# Fitting a minibinder to a PadR-family regulator

How do you grip a surface that mixes aromatic rings, flexible positive charges and glycines with no side chain at all? Rings shed water fairly readily, but burying a charge or a stretch of backbone carries a cost. That is the problem posed by this site on a PadR N-terminal domain-containing transcription regulator from Micrococcales.

The target sequence: MSDDEVKSVWPATWTRAALGTAVLASLENGALHGYGIAQAVNELGFGRPKGGSLYPLLTGLENDGAVIAQWEQGQNGPGKRNYALTPHGHSRLHEERRAWHALANSLGAQKPDTDNDSDPQGMKP

The starting minibinder, 64 residues long: QPLTEEEMEKMVDKAFEKYLKKGGKVKSEEDIEDILDKENFEYMDEEQYKLFIEGFKKRLKAAQ

Backbone model:
């Protein structure tokens, strides 16, 4: 059980730049509603995104075809808004992960501790 | 099957009641979002989120 510490592990400018990738990652294993996305993004160390940031981002991903959203029918209340990756969204997530890894390598004097990672091909440094 | 206007109003009222029970300390829109996250993200898209925030802000002004 965490206490009041809901701040990002990363600088704000970094979280702003990578929040879209974090949202895609949060949906990799199945559909979630906005609360579930916010929790998953927080678990990645981004802190809890605010609705003023999260909802426009989700709208943009939907417009880009990376995410599909639908209303689930509620049994005794209003329906819930679920979001899921499309096949295009899965591809985009994998591409963005590779790009972020390549960016970190471009900046690093120290390599991250990773096992048997294949070398990125087609980096754009 | 987005929230009806009635359902939205009820959600705003419930959130505002929680705000008052927590001592009524809101300095920014960010504080409003902290109060609202758990109850409201499940039921909204961007348009409804904006309406919810506006409804909450109306109650804040009326209480001041």
């Amino acid at each position: 059980m965490s206490d009041d510490e809901v701040k990002s592990v990363w600088p704000a400018t970094w979280t702003r730049a990578a929040l879209g990738t974090a949202v895609l990652a949060s949906l990799e294993n199945g559909a979630l509603h906005g609360y579930g996305i916010a929790q998953a993004v927080n678990e990645l160390g981004f802190g809890r995104p605010k609705g003023g940031s999260l909802y426009p981002l989700l709208t943009g991903l939907e417009n880009d075809g990376a995410v599909i959203a639908q209303w689930e029918q509620g049994q005794n209340g209003p329906g819930k808004r679920n979001y899921a990756l499309t096949p295009h969204g899965h591809s985009r997530l994998h591409e963005e992960r590779r790009a972020w890894h390549a960016l970190a390598n471009s900046l690093g004097a120290q390599k991250p501790d990773t096992d048997n990672d294949s070398d990125p091909q087609g980096m754009k440094p | 099957q987005p929230l009806t206007e009635e359902e939205m109003e009820k959600m705003v009222d419930k959130a505002f009641e929680k705000y008052l029970k927590k001592g009524g300390k809101v300095k920014s829109e960010e504080d409003i979002e902290d109060i609202l996250d758990k109850e409201n993200f499940e039921y909204m898209d961007e348009e409804q989120y904006k309406l919810f925030i506006e409804g909450f802000k109306k109650r804040l002004k009326a209480a001041q």

All structures and outcomes here are computed predictions, and real binding may differ. Each trial makes one replacement in the current lead, the best binder so far, and is judged against it.

## Glutamine 48 to leucine

What is the verdict on leucine here? Neutral, by prediction. Neither version settles into a reliable position on the target, so there are no contacts to compare for this third-helix residue. The starting design remains the current lead.

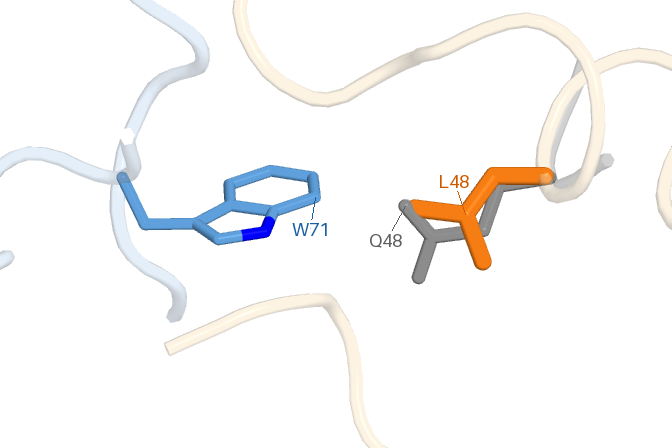
Glutamine 48 to leucine, with the old side chain in gray, the new in orange and the target's Trp71 in blue. Only one of the repeated predictions is pictured each time, with dashes for its possible hydrogen bonds; the discussion ignores those that don't recur across predictions.

## Glutamate 30 to isoleucine

Is binding lost with isoleucine? No, it is predicted to stay about the same. Trading a charge for a branched hydrocarbon in the second helix leaves the binder's placement uncertain, and glutamate stays.

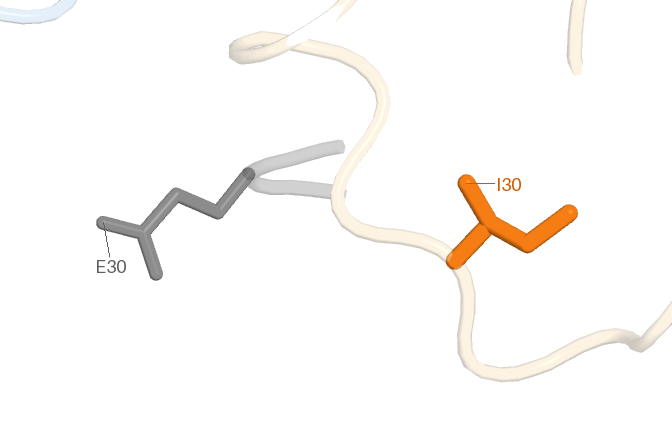
Glutamate 30 to isoleucine, with the old binder laid onto the new pose and no target residue near enough to draw.

## Glutamate 42 to aspartate

Is aspartate positive, negative or null for affinity? Positive, the prediction says, and it is carried forward. The binder now docks convincingly. Its loop residue Asp42 rests against the target's His33 and Lys80, forms a salt bridge with that lysine, and hydrogen bonds to the backbone of Gly34 and Tyr35. Its own backbone pairs with that of target Arg81. The charge is unchanged, so the shorter side chain probably just fits better.

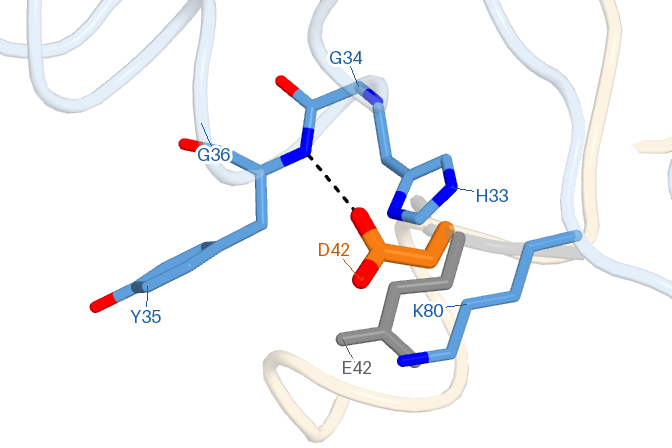
Glutamate 42 to aspartate, with target His33, Gly34, Tyr35, Gly36 and Lys80.

## Glutamine 1 to serine

The verdict on serine at the binder's tip? Beneficial in the model, and it joins the current lead. Glutamine's backbone hydrogen bonds to that of target Gly79; serine keeps this link and adds one to the backbone of target Glu72. A small side chain may let the chain end lie closer.

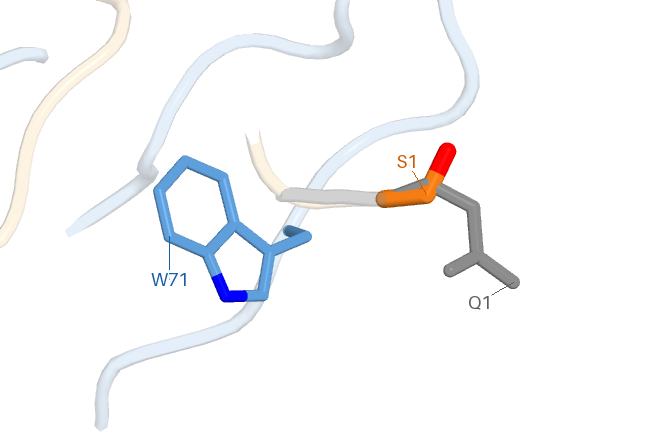
Glutamine 1 to serine, beside target Trp71.

## Glutamate 46 to phenylalanine

Does phenylalanine cost binding? Yes, predicted binding declines, so glutamate stays. From the third helix, both residues lie against the target's Tyr55 and Pro56, but only glutamate hydrogen bonds to its Thr59. Neither the ring nor a new contact between binder Asp45 and target Arg81 seems to repay that loss.

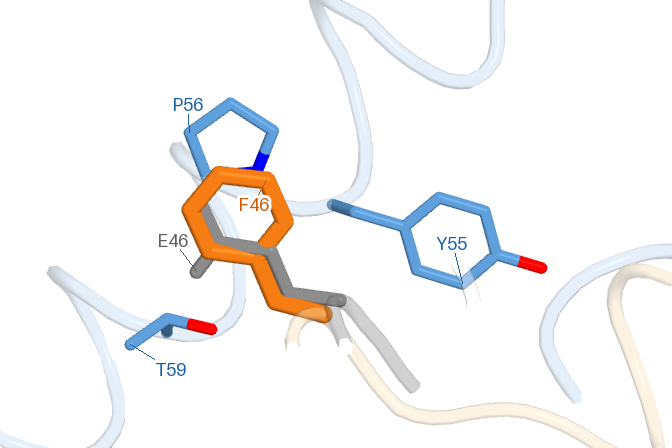
Glutamate 46 to phenylalanine, with target Tyr55, Pro56 and Thr59.

## Serine 1 to isoleucine

How does isoleucine rate for affinity? Strongly negative, by prediction, and it is dropped. The backbone bond to target Gly79 survives and the one to Glu72 goes, while binder Asp45 gains contact with target Arg81. A bulky, branched hydrocarbon may keep the terminus from settling as serine does.

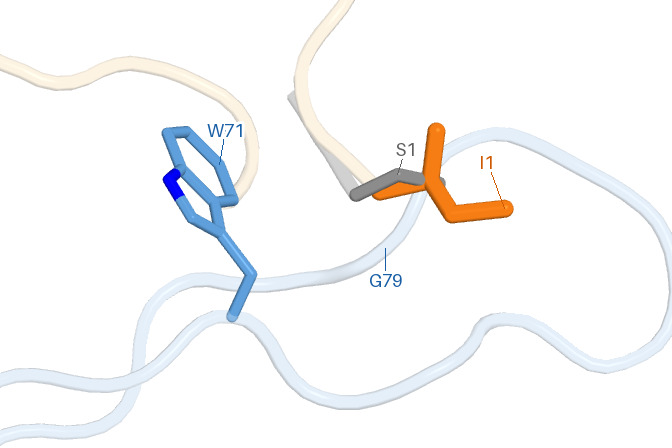
Serine 1 to isoleucine, with target Trp71 and Gly79.

## Serine 1 to aspartate

And the verdict on aspartate there? Detrimental, as modelled. This time the backbone bond to target Glu72 remains and the one to Gly79 disappears. Of the residues tried here, only serine holds both, which may explain why it keeps its place.

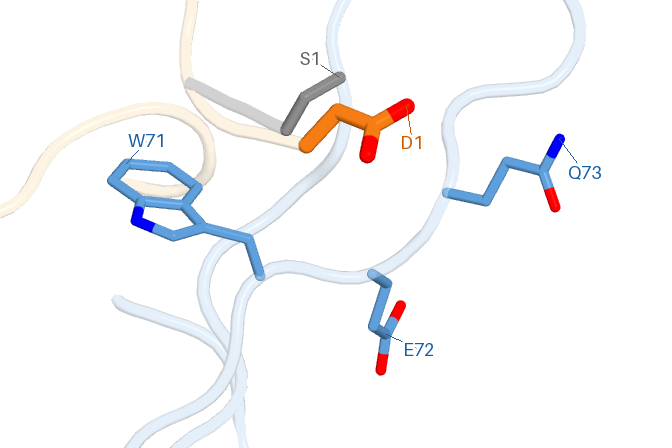
Serine 1 to aspartate, with target Trp71, Glu72 and Gln73.

## Glutamate 33 to valine

Is binding lost with valine? Yes, it is expected to weaken, and glutamate is kept. Either residue reaches from the second helix to the target's Lys50, but valine cannot make glutamate's hydrogen bond to the backbone of target Gly51. That apparently outweighs changes elsewhere: binder Asp45 meets target Arg81, and binder Lys38 no longer sits near the like charge of target Arg48.

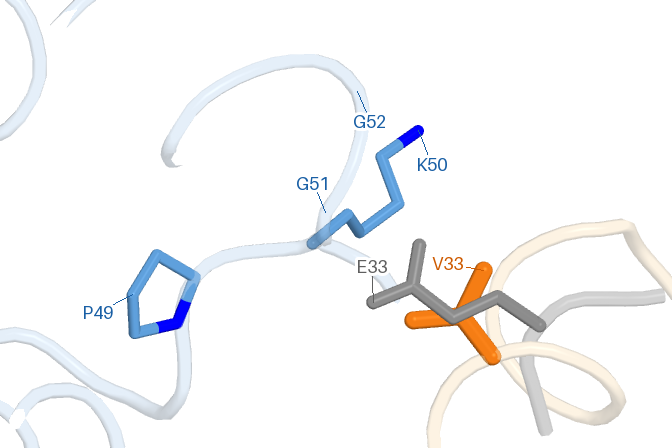
Glutamate 33 to valine, with target Pro49, Lys50, Gly51 and Gly52.

## Phenylalanine 41 to methionine

Positive, negative or null for methionine? Positive for predicted affinity, so it enters the current lead. In this loop position, phenylalanine lies across the target's Gly34, Tyr35 and Tyr55. Methionine touches Tyr35 and Ala38 instead, and the backbone hydrogen bond to Tyr55 persists. A flexible nonpolar chain may follow this surface better than a rigid ring.

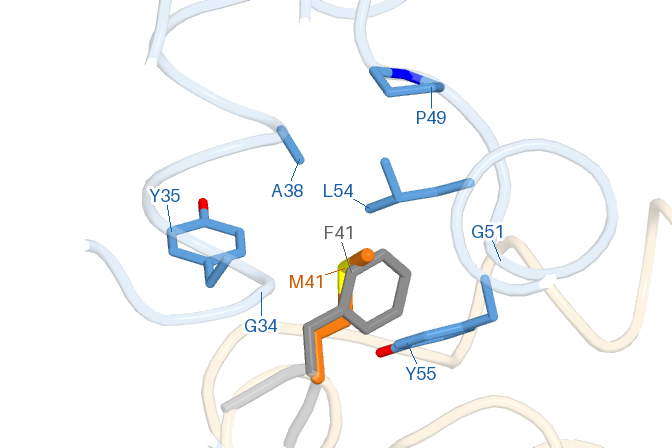
Phenylalanine 41 to methionine, with target residues including Gly34, Tyr35, Ala38 and Tyr55.

## Tyrosine 49 to glutamine

What is the verdict on glutamine? Severely detrimental in the prediction, so tyrosine stays. From the third helix, the binder's Tyr49 covers target Gly51, Gly52 and Tyr55 and hydrogen bonds to the Gly52 backbone. With glutamine, the binder can no longer be placed reliably. Glycines leave room for a flat ring to approach the backbone, a fit that glutamine probably cannot copy.

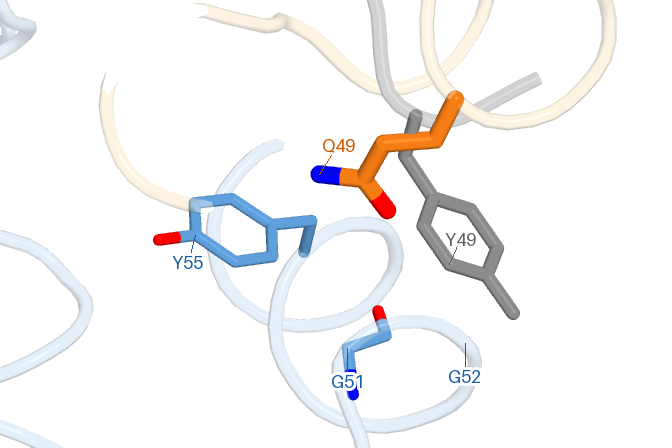
Tyrosine 49 to glutamine, with target Gly51, Gly52 and Tyr55.

## Aspartate 42 to alanine

Does binding suffer with alanine? Yes, computed binding falls, and aspartate is retained. Alanine still touches target His33 and Lys80 and pairs with the Arg81 backbone, but the salt bridge and the bonds to Gly34 and Tyr35 vanish, which likely explains the decline. Binder Met44 also loses its backbone bond to target Tyr83. New contacts, from binder Glu39 to target Tyr35 and binder Met41 to target Tyr55, do not make up the difference.

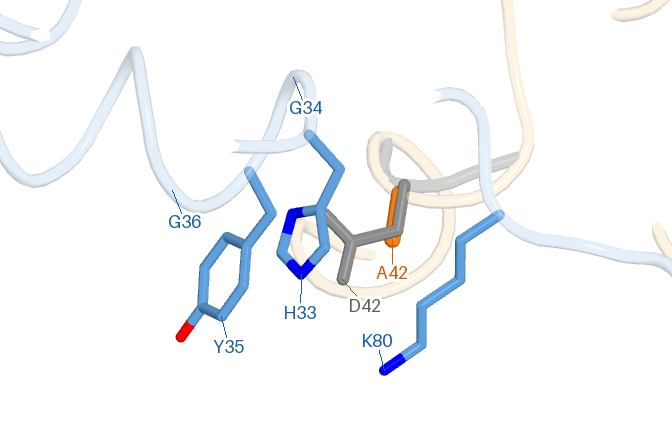
Aspartate 42 to alanine, with target His33, Gly34, Tyr35, Gly36 and Lys80.

## Methionine 41 to glutamine

How does glutamine rate here? Strongly negative for modelled affinity, so methionine remains. Glutamine keeps the backbone bond to target Tyr55 and the contact with Tyr35, and trades Ala38 for Gly34. The side chains are similar in length, which points to polarity: an amide gives up water here without gaining a hydrogen bond to the target.

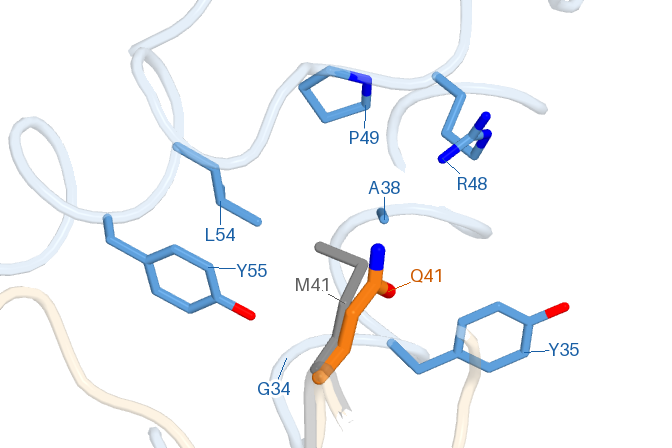
Methionine 41 to glutamine, with target residues including Gly34, Tyr35, Ala38 and Tyr55.

## Methionine 44 to glutamine

The verdict on the same replacement further along the loop? Highly detrimental, by prediction, and it is set aside. Methionine leans on target Tyr55. Glutamine instead meets target Trp71 and Arg81 and hydrogen bonds to the Gly79 backbone, while keeping its own backbone bond to Tyr83.

The whole binder shifts. Its Asp37 picks up target Lys50 and Gly51, and its Asn40 reaches target Tyr35, but its Lys38 and Met41 leave that ring, and Met41 also leaves target Ala38. Methionine's nonpolar contact may be what keeps the loop aligned.

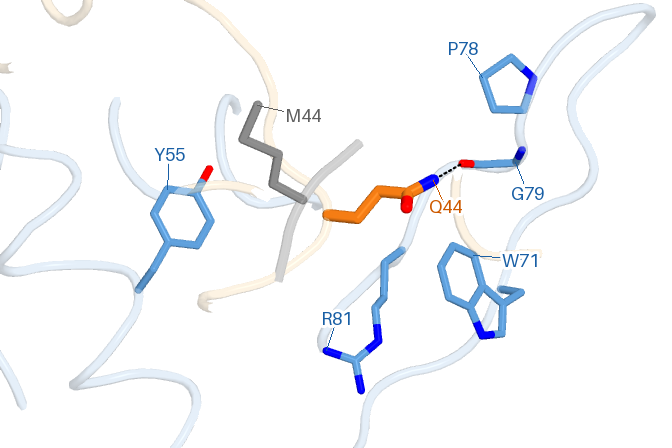
Methionine 44 to glutamine, with target Tyr55, Trp71, Pro78, Gly79 and Arg81.

## Aspartate 42 to phenylalanine

Is binding lost with a ring at this position? Yes, predicted binding drops steeply, and aspartate stays. Phenylalanine touches target Tyr35 as well as His33 and Lys80, but forfeits the salt bridge and the side-chain hydrogen bonds. Elsewhere, binder Tyr43 leaves target Gly79, while binder Asp37 and Met41 gain target Gly51 and Tyr55, respectively. Since alanine does less harm, bulk probably adds to the cost of losing the carboxylate.

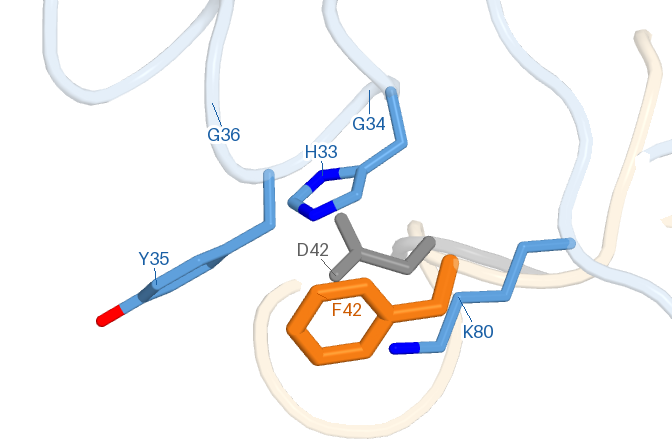
Aspartate 42 to phenylalanine, with target His33, Gly34, Tyr35, Gly36 and Lys80.

## Aspartate 34 to alanine

Is alanine positive, negative or null here? Positive for expected affinity, and it is carried forward. This second-helix aspartate forms a salt bridge with target Lys50, whereas alanine makes no lasting contact. Binder Met41 moves from target Ala38 to Tyr55, and binder Lys38 comes near the like charge of target Lys80.

These contacts do not readily explain the gain. One possibility is that alanine, a good helix former, steadies the binder by more than the salt bridge is worth.

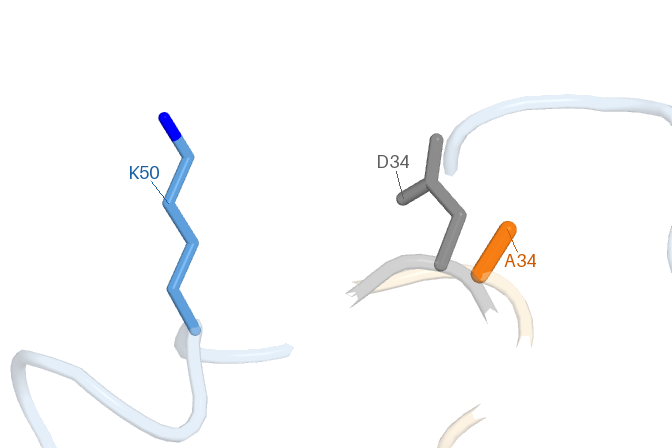
Aspartate 34 to alanine, beside target Lys50.

## Aspartate 42 to tryptophan

What is the verdict on tryptophan? Strongly detrimental, as computed, so the current lead stands. Like phenylalanine, it touches target His33, Tyr35 and Lys80 and keeps the backbone pairing with Arg81, but loses the salt bridge and the bond to the Tyr35 backbone.

The disturbance spreads, as might be expected from an oversized ring. Binder Glu33 and Leu36 lose their respective hydrogen bonds to target Gly51 and Arg48, and binder Lys38 leaves target Tyr35, although binder Asp45 gains target Arg81.

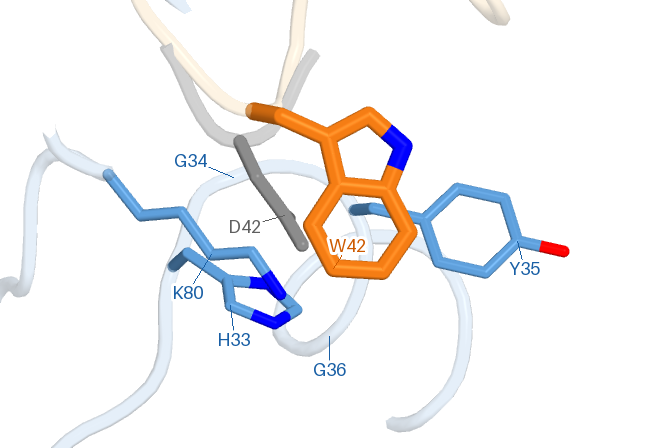
Aspartate 42 to tryptophan, with target His33, Gly34, Tyr35, Gly36 and Lys80.

## Glutamate 30 to alanine

Is binding lost on trimming this glutamate? No, it is predicted to be preserved. Neither residue keeps a steady hold on the target, and binder Glu33 loses its bond to the backbone of target Gly52 at no evident cost. With nothing gained, glutamate stays.

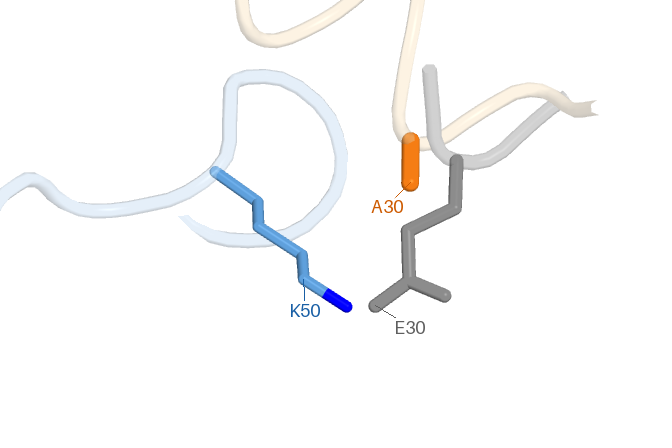
Glutamate 30 to alanine, with target Lys50.

## Leucine 3 to glycine

How does glycine rate for affinity? Most likely null, according to the model, and leucine is kept. Leucine rests on the target's Pro78, which glycine only grazes, so that contact appears to contribute little.

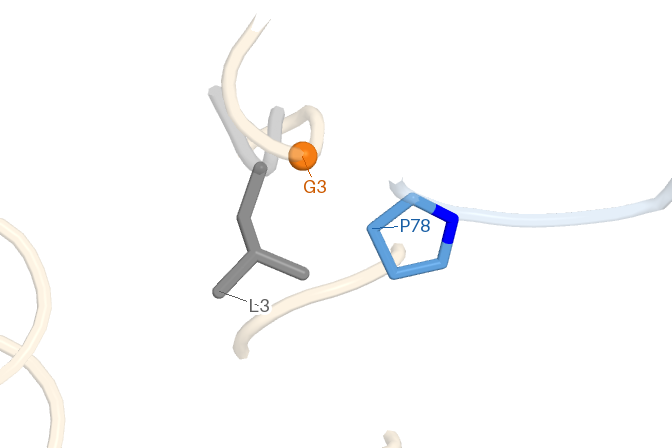
Leucine 3 to glycine, beside target Pro78.

## The resulting design

The best design of the series carries glutamine 1 to serine, aspartate 34 to alanine, phenylalanine 41 to methionine and glutamate 42 to aspartate. It ranks far above the start, and its interface is predicted with confidence.

Its sequence: SPLTEEEMEKMVDKAFEKYLKKGGKVKSEEDIEAILDKENMDYMDEEQYKLFIEGFKKRLKAAQ

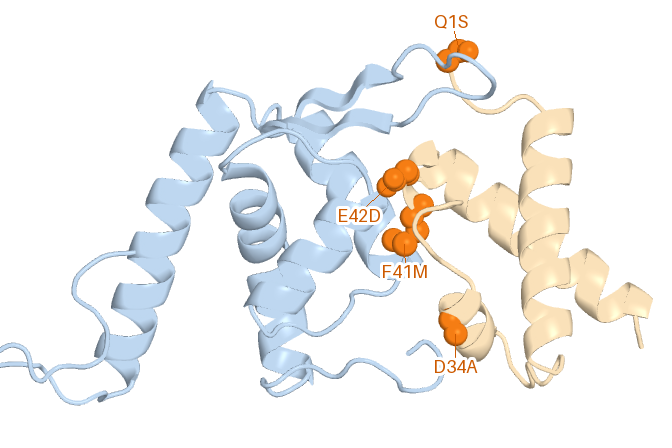
The whole final complex, with the target in pale blue, the binder in pale orange and the side chains that differ from the start as orange spheres.

## What this target wants

The predictions favor a short acid at binder position 42, where aspartate engages both the target's Lys80 and its backbone at Tyr35. Glutamate and alanine do worse there, and large rings far worse. Nearby, they favor methionine at binder positions 41 and 44, against the target's tyrosines, and tyrosine at 49, over target Gly51 and Gly52. Glutamine is very costly at all three.

At binder positions 33 and 46, they favor glutamates that hydrogen bond to the target's Gly51 backbone and Thr59, over the nonpolar residues tried. Serine is preferred at position 1, although it is not among the final design's steady contacts, and alanine beats a salt-bridging aspartate at 34. Positions 3 and 30 tolerate the replacements tried, while 48 is tested only before the binder docks reliably.

The exchanges to avoid, by these predictions, run in both directions: putting hydrocarbon where an acid hydrogen bonds to the target, and putting a polar amide where a methionine or tyrosine covers the target's rings.